Mutational study of a minibinder against a CxC5-like cysteine cluster protein

The target was a protein from Synergistales, annotated as containing a CxC5-like cysteine cluster associated with a KDZ domain. The sequence used may be a single domain of it.

Target sequence: MQETPCCPRFDPEPWDGKTNEWNEKPFLAATMPVLFHMPFPRLVNRTMTRLWQRAQEYSIAPDMEDFLLLVHDPSPWKSRYYLAVTGVHPDLEKDMVTFSGTFICRVFDGPYNDVPKFMAEADAWLRSIDKTPKEHFFFFTTCPRCARIYGHNYMVDFVRV

Starting 63-residue minibinder: PDIFERVFFETVEKIEKDHPDKKEEIQGPMYQNLLKKILNYAKEKGSLEILLILLEIFAKFFL

Computed backbone of the complex, before any changes:
């Protein structure tokens, strides 16, 4: 099998501990089923492809260096994907959301199964600096194949405070 | 071993046999965690039918 990475190598240093102040930052959203928080690989690929193609079709796709996809699971059976885009388009309004507020980043390196542990670690750290964690959104920087190639599985926990 | 565990292990063994190129992944921590959750959920619901359906979904869509 080819061992060529499909994802860019991630540099964790500028992300860990970063504070993001968002004011109606636009995202294109999609919802999909998952099984016990585990996404179906082919459905993930289809969903991500569709999100990107729609962003391009309506001229709101970001440059790849600004790529940001946030994942939030409201339950073990449902996952919401939010692709950061450059603006709002009226024909996409029902699939658009905006985020406002303070989002603080923590970078973790480890298996996907450790996400609950990482969320607890981020919560504890934020509370130690007098911040109240409210919601967690994960940016998974690499796919499982690329993570094997790189030897790292970096993920960024964007915590709204 | 109860009936859920027997059916579970027999079915997973068959899945491994049917997917020899995926055996290492199936036995890996990610899929083993998912499979354990499937077993526990089916036991909680008291339904072997749920167990078999979820294992079929696992085999078809993750492998």
């Amino acid at each position: 099998m080819q061992e060529t990475p499909c994802c860019p190598r991630f540099d964790p240093e500028p992300w860990d501990g970063k504070t993001n102040e968002w004011n109606e930052k636009p995202f294109l959203a999609a919802t999909m089923p998952v099984l016990f928080h585990m996404p179906f690989p082919r459905l993930v690929n289809r969903t991500m492809t569709r999100l990107w193609q729609r962003a391009q079709e309506y001229s709101i796709a970001p440059d790849m260096e600004d790529f940001l996809l946030l994942v939030h699971d409201p339950s073990p059976w449902k996952s919401r994907y939010y692709l950061a885009v450059t603006g709002v388009h009226p024909d996409l309004e029902k699939d658009m959301v905006t985020f406002s507020g303070t989002f603080i980043c923590r970078v973790f390196d480890g298996p996907y199964n450790d996400v609950p542990k990482f969320m607890a670690e981020a919560d504890a750290w934020l509370r130690s600096i007098d911040k109240t964690p409210k919601e967690h959104f994960f940016f998974f920087t690499t796919c499982p194949r690329c993570a094997r190639i790189y030897g790292h599985n970096y993920m960024v926990d964007f915590v709204r405070v | 071993p109860d009936i859920f565990e027997r059916v579970f292990f027999e079915t997973v063994e068959k899945i491994e046999k049917d997917h020899p190129d995926k055996k290492e992944e199936i036995q890996g921590p990610m899929y083993q965690n998912l499979l354990k959750k499937i077993l526990n959920y089916a036991k909680e619901k008291g339904s072997l039918e749920i167990l078999l359906i979820l294992l079929e979904i696992f085999a078809k869509f993750f492998l």

The target's site was largely hydrophobic, with Leu35, Phe36, Met38, Phe40 and Trp77 in loops and Pro41, Arg42 and Asn113 in helices. The binder met it with its third and fourth helices. All structures and outcomes here were computed, and none was confirmed by experiment. Every mutation was made in the binder and judged against the current lead, initially the starting design.

1. Ile57Glu replaced a fourth-helix residue that rested against target Phe40. The variant's predicted hold on the target was much weaker, and no reliable bound arrangement emerged. A carboxylate is costly to strip of water and probably made a poor partner for the aromatic ring.

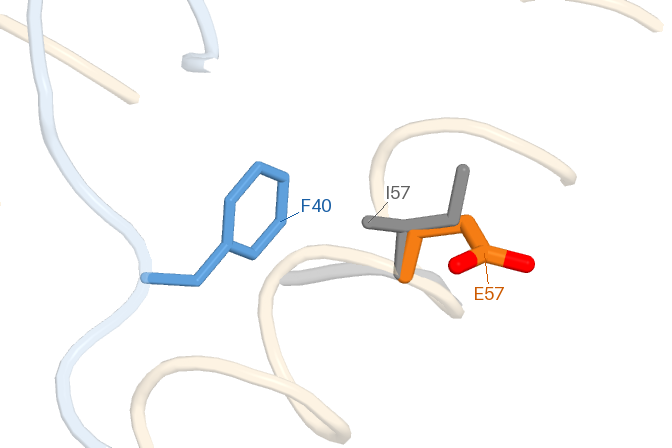
Ile57Glu laid onto the earlier design's pose near target Phe40, with the old side chain gray, the new one orange and target residues blue. Only one of the repeated predictions is pictured each time, with dashes for its possible hydrogen bonds; the discussion ignores those that don't recur across predictions.

2. Leu34Ala/Phe61Tyr changed a third-helix leucine touching target Leu35, Phe36 and Met38, and a fourth-helix phenylalanine touching target Phe40. In terms of predicted binding, this was a large step backward, leaving the binder's placement uncertain. Alanine may have left a gap against three hydrophobic partners, although the added hydroxyl at 61 could also have mattered.

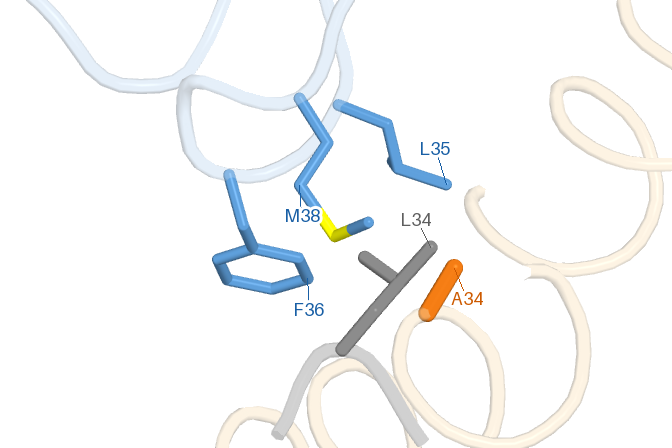
Leu34Ala with target Leu35, Phe36 and Met38.

3. Met30Tyr/Leu34Met altered two third-helix residues that shared target Met38, with Leu34 also reaching target Leu35 and Phe36. The binder was modelled as a weaker hit than the current lead and had no dependable position. Both replacements were largely nonpolar, suggesting that shape mattered here as well as hydrophobicity.

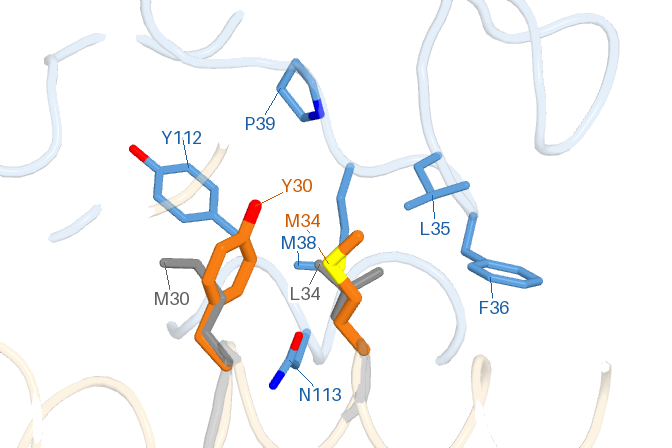
Met30Tyr and Leu34Met near target Leu35, Phe36 and Met38.

4. Lys37Trp/Phe62Ile replaced a third-helix lysine lying against target Phe36 and a fourth-helix ring touching target Leu35, Met38, Pro39, Phe40 and Pro41. Carrying both, the design was predicted to be a much weaker binder, with no convincing complex. The bulky indole may have crowded target Phe36, but the two effects could not be separated.

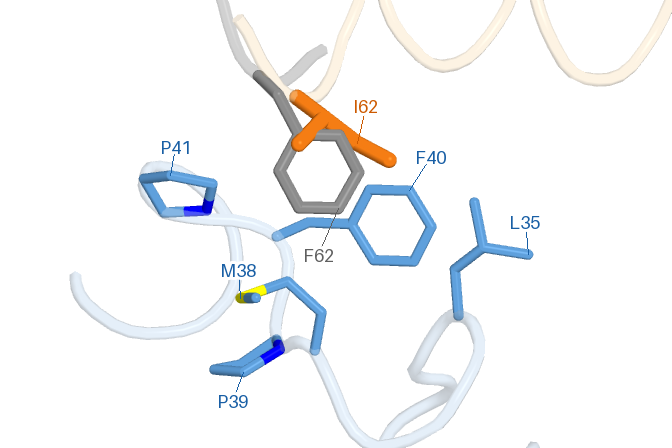
Phe62Ile laid onto the earlier design's pose near target Leu35, Met38 and Phe40.

5. Lys37Met/Tyr41Ala changed two third-helix neighbours of target Phe36, of which the tyrosine also reached target Trp77. When the pair was introduced, computed binding declined. Both new residues still met target Phe36, but Ala41 fell short of target Trp77. Losing that aromatic contact was a plausible cause, though the methionine was not tested alone.

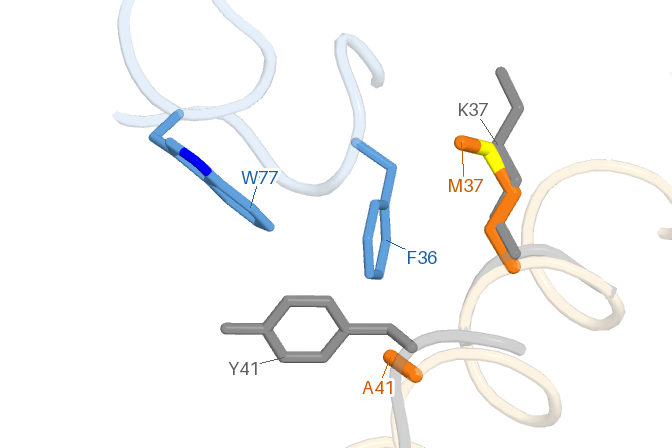
Lys37Met and Tyr41Ala with target Phe36 and Trp77.

6. Phe9Asn/Phe61Gln exchanged two rings for amides, one in the first helix without lasting target contact and one against target Phe40. The variant's predicted hold was stronger, and it became the current lead. Gln61 still lay against target Phe40, while Asn9 had no persistent partner on the target. The contacts did not explain the gain or show which mutation supplied it.

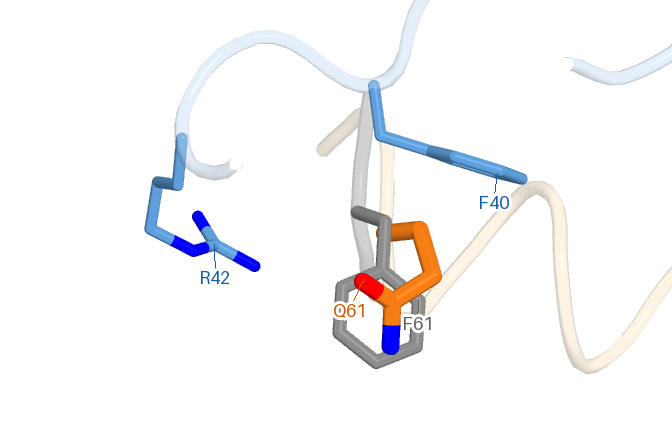
Phe61Gln with target Phe40 and Arg42.

7. Met30Ile/Gln61Phe altered the residues touching target Met38 and Phe40, respectively, returning position 61 to its original identity. For predicted binding, this was a step backward from the current lead. Both contacts survived. Isoleucine, stiffer and branched near the backbone, may have fitted target Met38 less well, but the reversion could also have contributed.

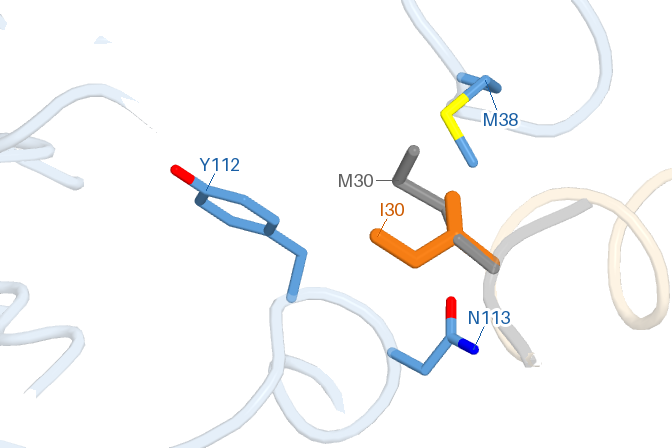
Met30Ile with target Met38, Tyr112 and Asn113.

8. Pro29Ser/Ile57Trp replaced a third-helix proline that shared a backbone hydrogen bond with target Asn113, and the isoleucine beside target Phe40. The result was a far weaker predicted hit whose placement was unresolved. Tryptophan may have been too large, or serine may have loosened backbone geometry that proline had restrained.

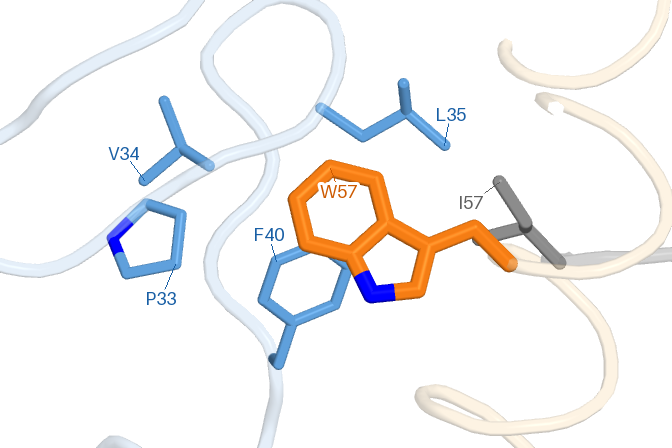
Ile57Trp with target Pro33, Val34, Leu35 and Phe40.

9. Asn33Glu/Ile57Met changed a third-helix residue touching target Asn113, together with the isoleucine at target Phe40. With these mutations, the design was expected to bind more weakly than the current lead. Yet Glu33 kept its contact and added a hydrogen bond to target Asn113, while Met57 reached target Leu35 as well as Phe40. The extra contacts perhaps failed to repay the cost of desolvating a charge and ordering longer side chains.

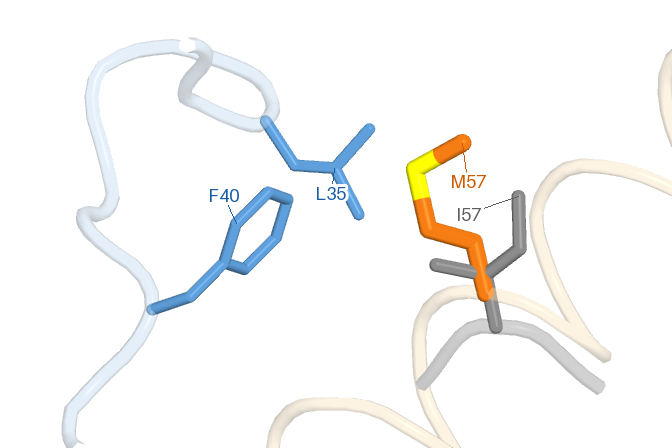
Ile57Met with target Leu35 and Phe40.

10. Leu34Ala/Phe62Leu shortened two residues that both touched target Leu35 and Met38 within broader hydrophobic footprints. On their introduction, predicted binding fell sharply, and no trustworthy complex was obtained. Both variants containing Ala34 had now fared very poorly, which pointed to a need for bulk there without clearing Leu62.

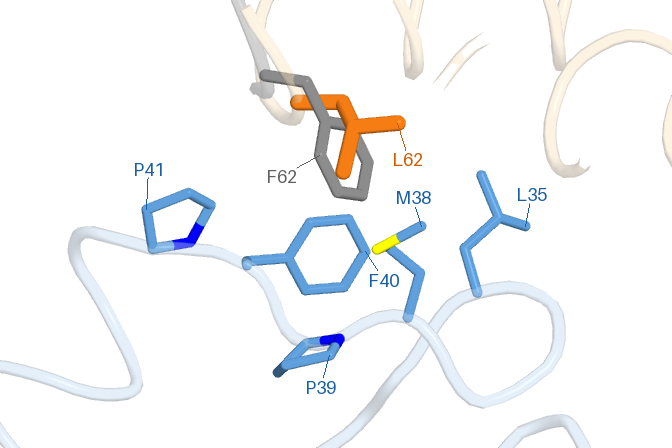
Phe62Leu laid onto the earlier design's pose near target Leu35, Met38 and Phe40.

11. Lys60Glu reversed the charge of a fourth-helix residue that shared a backbone hydrogen bond with target Arg42 in the current lead. The variant's computed hold was much weaker, and its position on the target was uncertain. The contacts offered no clear explanation, since glutamate would ordinarily complement arginine. Altered charge interactions within the binder were one possibility.

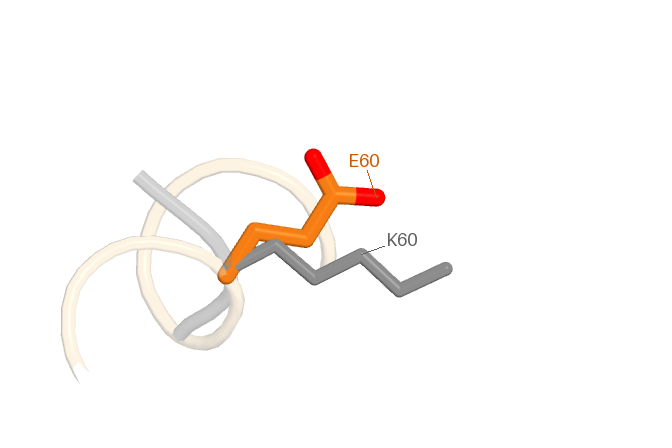
Lys60Glu laid onto the earlier design's pose, with no target residue near enough to be drawn.

12. Lys37Val/Ile38Leu changed adjacent third-helix residues that both leaned on target Phe36. In terms of modelled binding, this was a major setback, with no well-defined docking. Valine lacks lysine's reach and leucine branches differently from isoleucine, so either could have spoiled the fit around the ring.

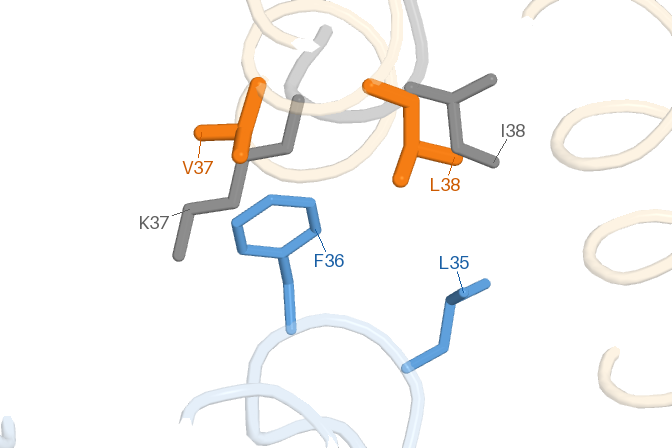
Lys37Val and Ile38Leu with target Leu35 and Phe36.

13. Lys37Ile/Ile57Trp altered the binder's contacts with target Phe36 and Phe40, respectively. This binder was a much weaker predicted hit than the current lead and could not be placed reliably. A second steep loss with Trp57 was consistent with limited room beside target Phe40, although branching at 37 remained a suspect too.

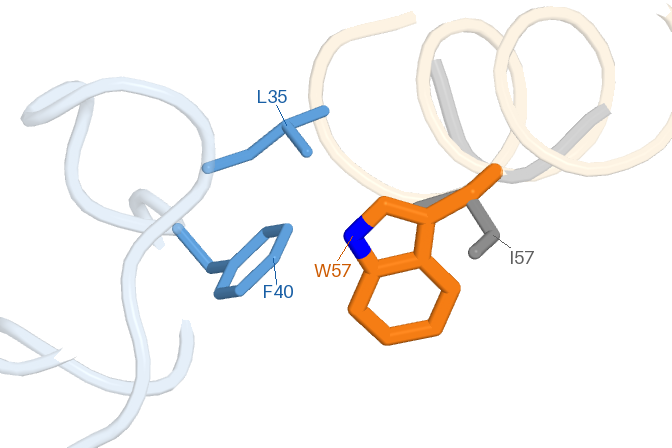
Ile57Trp laid onto the earlier design's pose near target Leu35 and Phe40.

14. Val7Thr put a hydroxyl on a first-helix residue that had no sustained target contact. Carrying it, the design was predicted to bind about as well as the current lead, and the mutation was not retained. Thr7 likewise stayed off the interface, although binder Phe62 lost touch with target Leu35. A similarly shaped side chain away from the site was evidently tolerated.

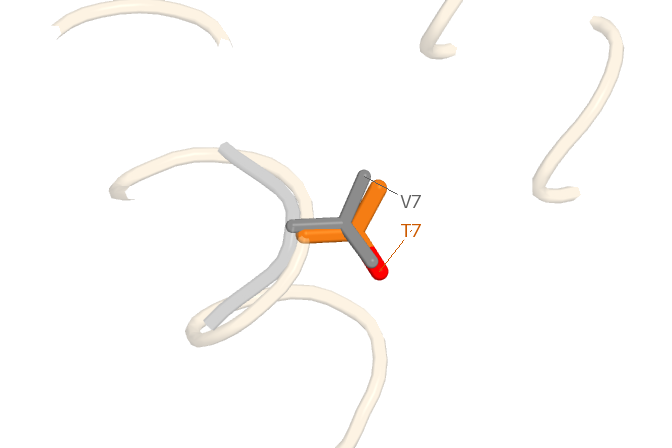
Val7Thr, with no target residue near enough to be drawn.

15. Gln61Arg replaced the neutral amide resting on target Phe40. When it was introduced, predicted binding declined. Arg61 still met that ring, but its positive charge may have been unwelcome near target Arg42, a penalty that neither glutamine nor phenylalanine would incur.

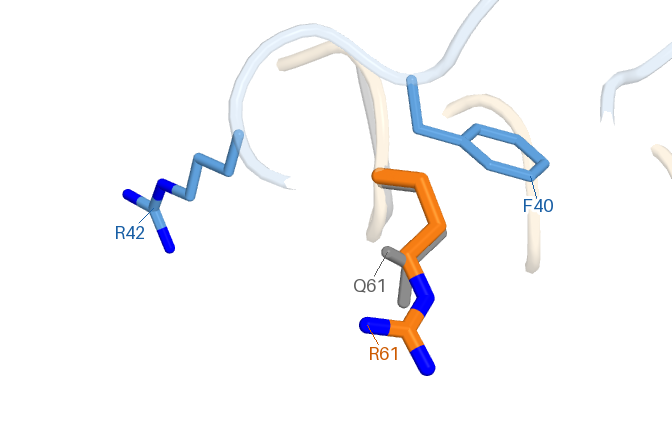
Gln61Arg with target Phe40 and Arg42.

16. Phe62Val shrank the residue that spanned target Leu35, Met38, Pro39, Phe40 and Pro41. The variant's predicted hold was much stronger, and it became the current lead. Val62 touched only target Met38 and Phe40, while binder Tyr31 gained a contact with target Met38. Removing the ring may have let the helices settle more favorably. The larger isoleucine and leucine had appeared only alongside other mutations, so their poor outcomes did not contradict this reading.

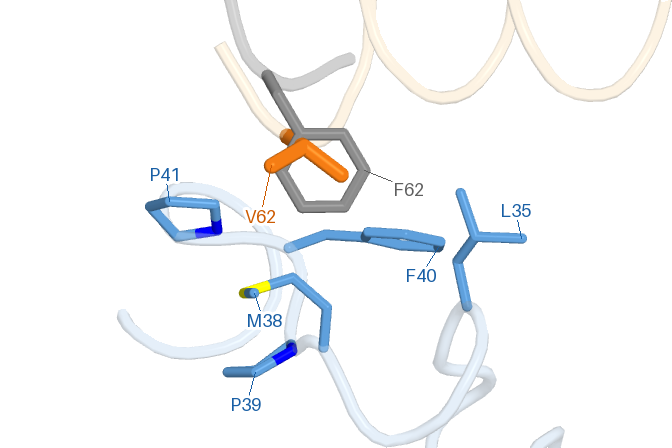
Phe62Val with target Leu35, Met38, Pro39, Phe40 and Pro41.

17. Gln61Phe restored the original ring at the position touching target Phe40, now beside Val62. For computed binding, this was neither a clear gain nor a clear loss, and Gln61 was kept. Phe61 made the same contact. The position thus appeared to accept either neutral side chain, at least in this setting, which cautioned against crediting glutamine alone for the gain in variant 6.

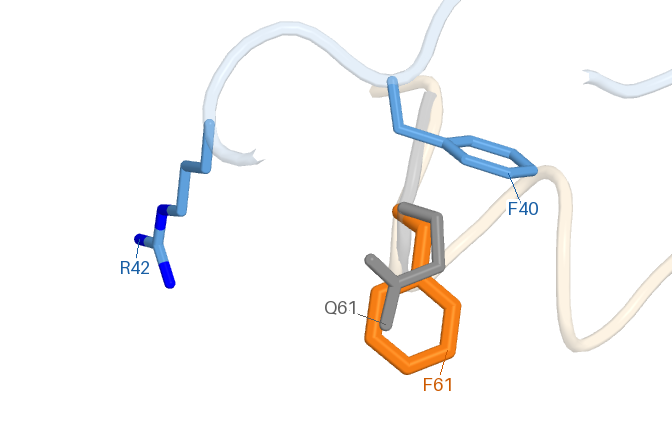
Gln61Phe with target Phe40 and Arg42.

18. Lys37Tyr placed an aromatic residue where lysine had lain against target Phe36. The binder was modelled as a far weaker hit than the current lead, even though Tyr37 kept the contact. Every variant lacking Lys37 had lost ground, and this one isolated the position. Lysine's flexible hydrocarbon stem and charged tip may have suited the edge of the patch better than any uncharged replacement tried.

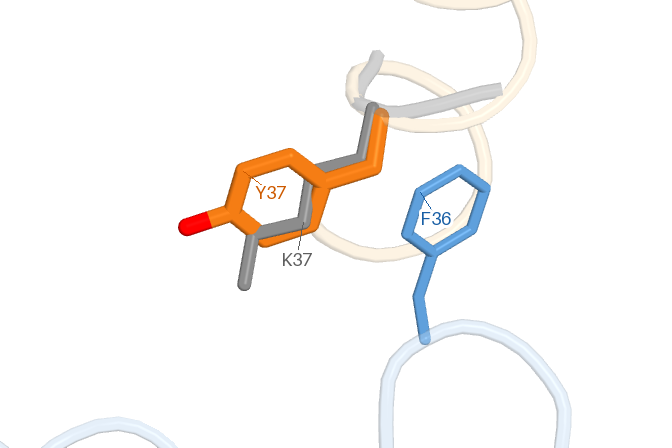
Lys37Tyr with target Phe36.

19. Met30Ile/Tyr31Gln changed two third-helix residues that both touched target Met38 in the current lead. Carrying them, the design was expected to be a much weaker binder, and no credible bound arrangement was found. Glutamine removed a ring from beside the target's methionine, but Ile30 had also featured in an earlier loss, so both could have contributed.

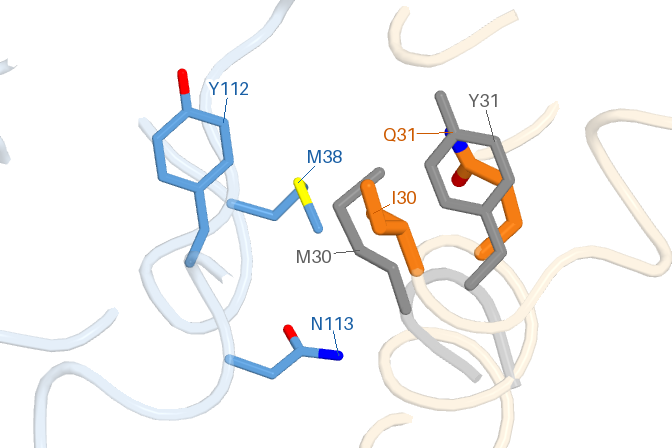
Met30Ile and Tyr31Gln with target Met38, Tyr112 and Asn113.

The best design was variant 16, carrying Phe9Asn/Phe61Gln/Phe62Val. It had a confidently modelled interface and was predicted to bind far better than the starting design.

Final sequence: PDIFERVFNETVEKIEKDHPDKKEEIQGPMYQNLLKKILNYAKEKGSLEILLILLEIFAKQVL

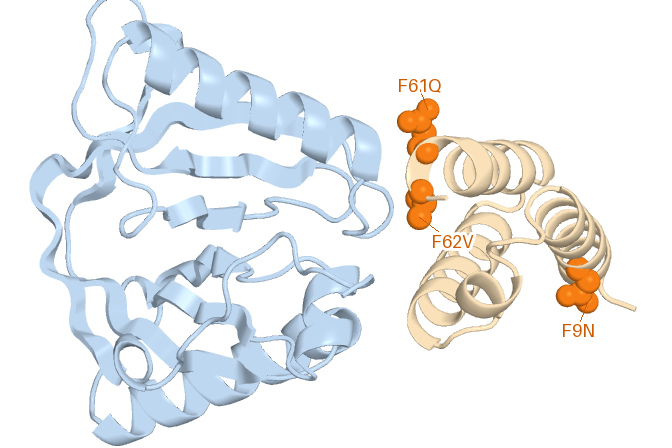
The whole final complex, with the target pale blue, the binder pale orange and side chains that differ from the start as orange spheres.

The predictions favored a binder that fitted closely around the target's hydrophobic loop. On the third helix, they favored flexible Met30 and aromatic Tyr31 against target Met38, and Leu34 across target Leu35, Phe36 and Met38. Long, charged Lys37, aliphatic Ile38 and aromatic Tyr41 covered target Phe36, with the tyrosine extending to target Trp77. Apart from Lys37, these preferences rested on paired mutations.

On the fourth helix, they favored a medium-sized hydrophobe at 57 and a neutral residue at 61 against target Phe40, and small, nonpolar valine at 62 against target Met38 and Phe40. Binder Pro29 and Lys60 took part in backbone hydrogen bonds with target Asn113 and Arg42, respectively.

Single mutations argued against glutamate at 57 or 60, arginine at 61, tyrosine at 37 and phenylalanine at 62. Paired mutations cast doubt on alanine at 34 or 41, isoleucine at 30 and tryptophan at 57. Across the series, the predictions appeared to reward suitable size and shape more than additional contacts.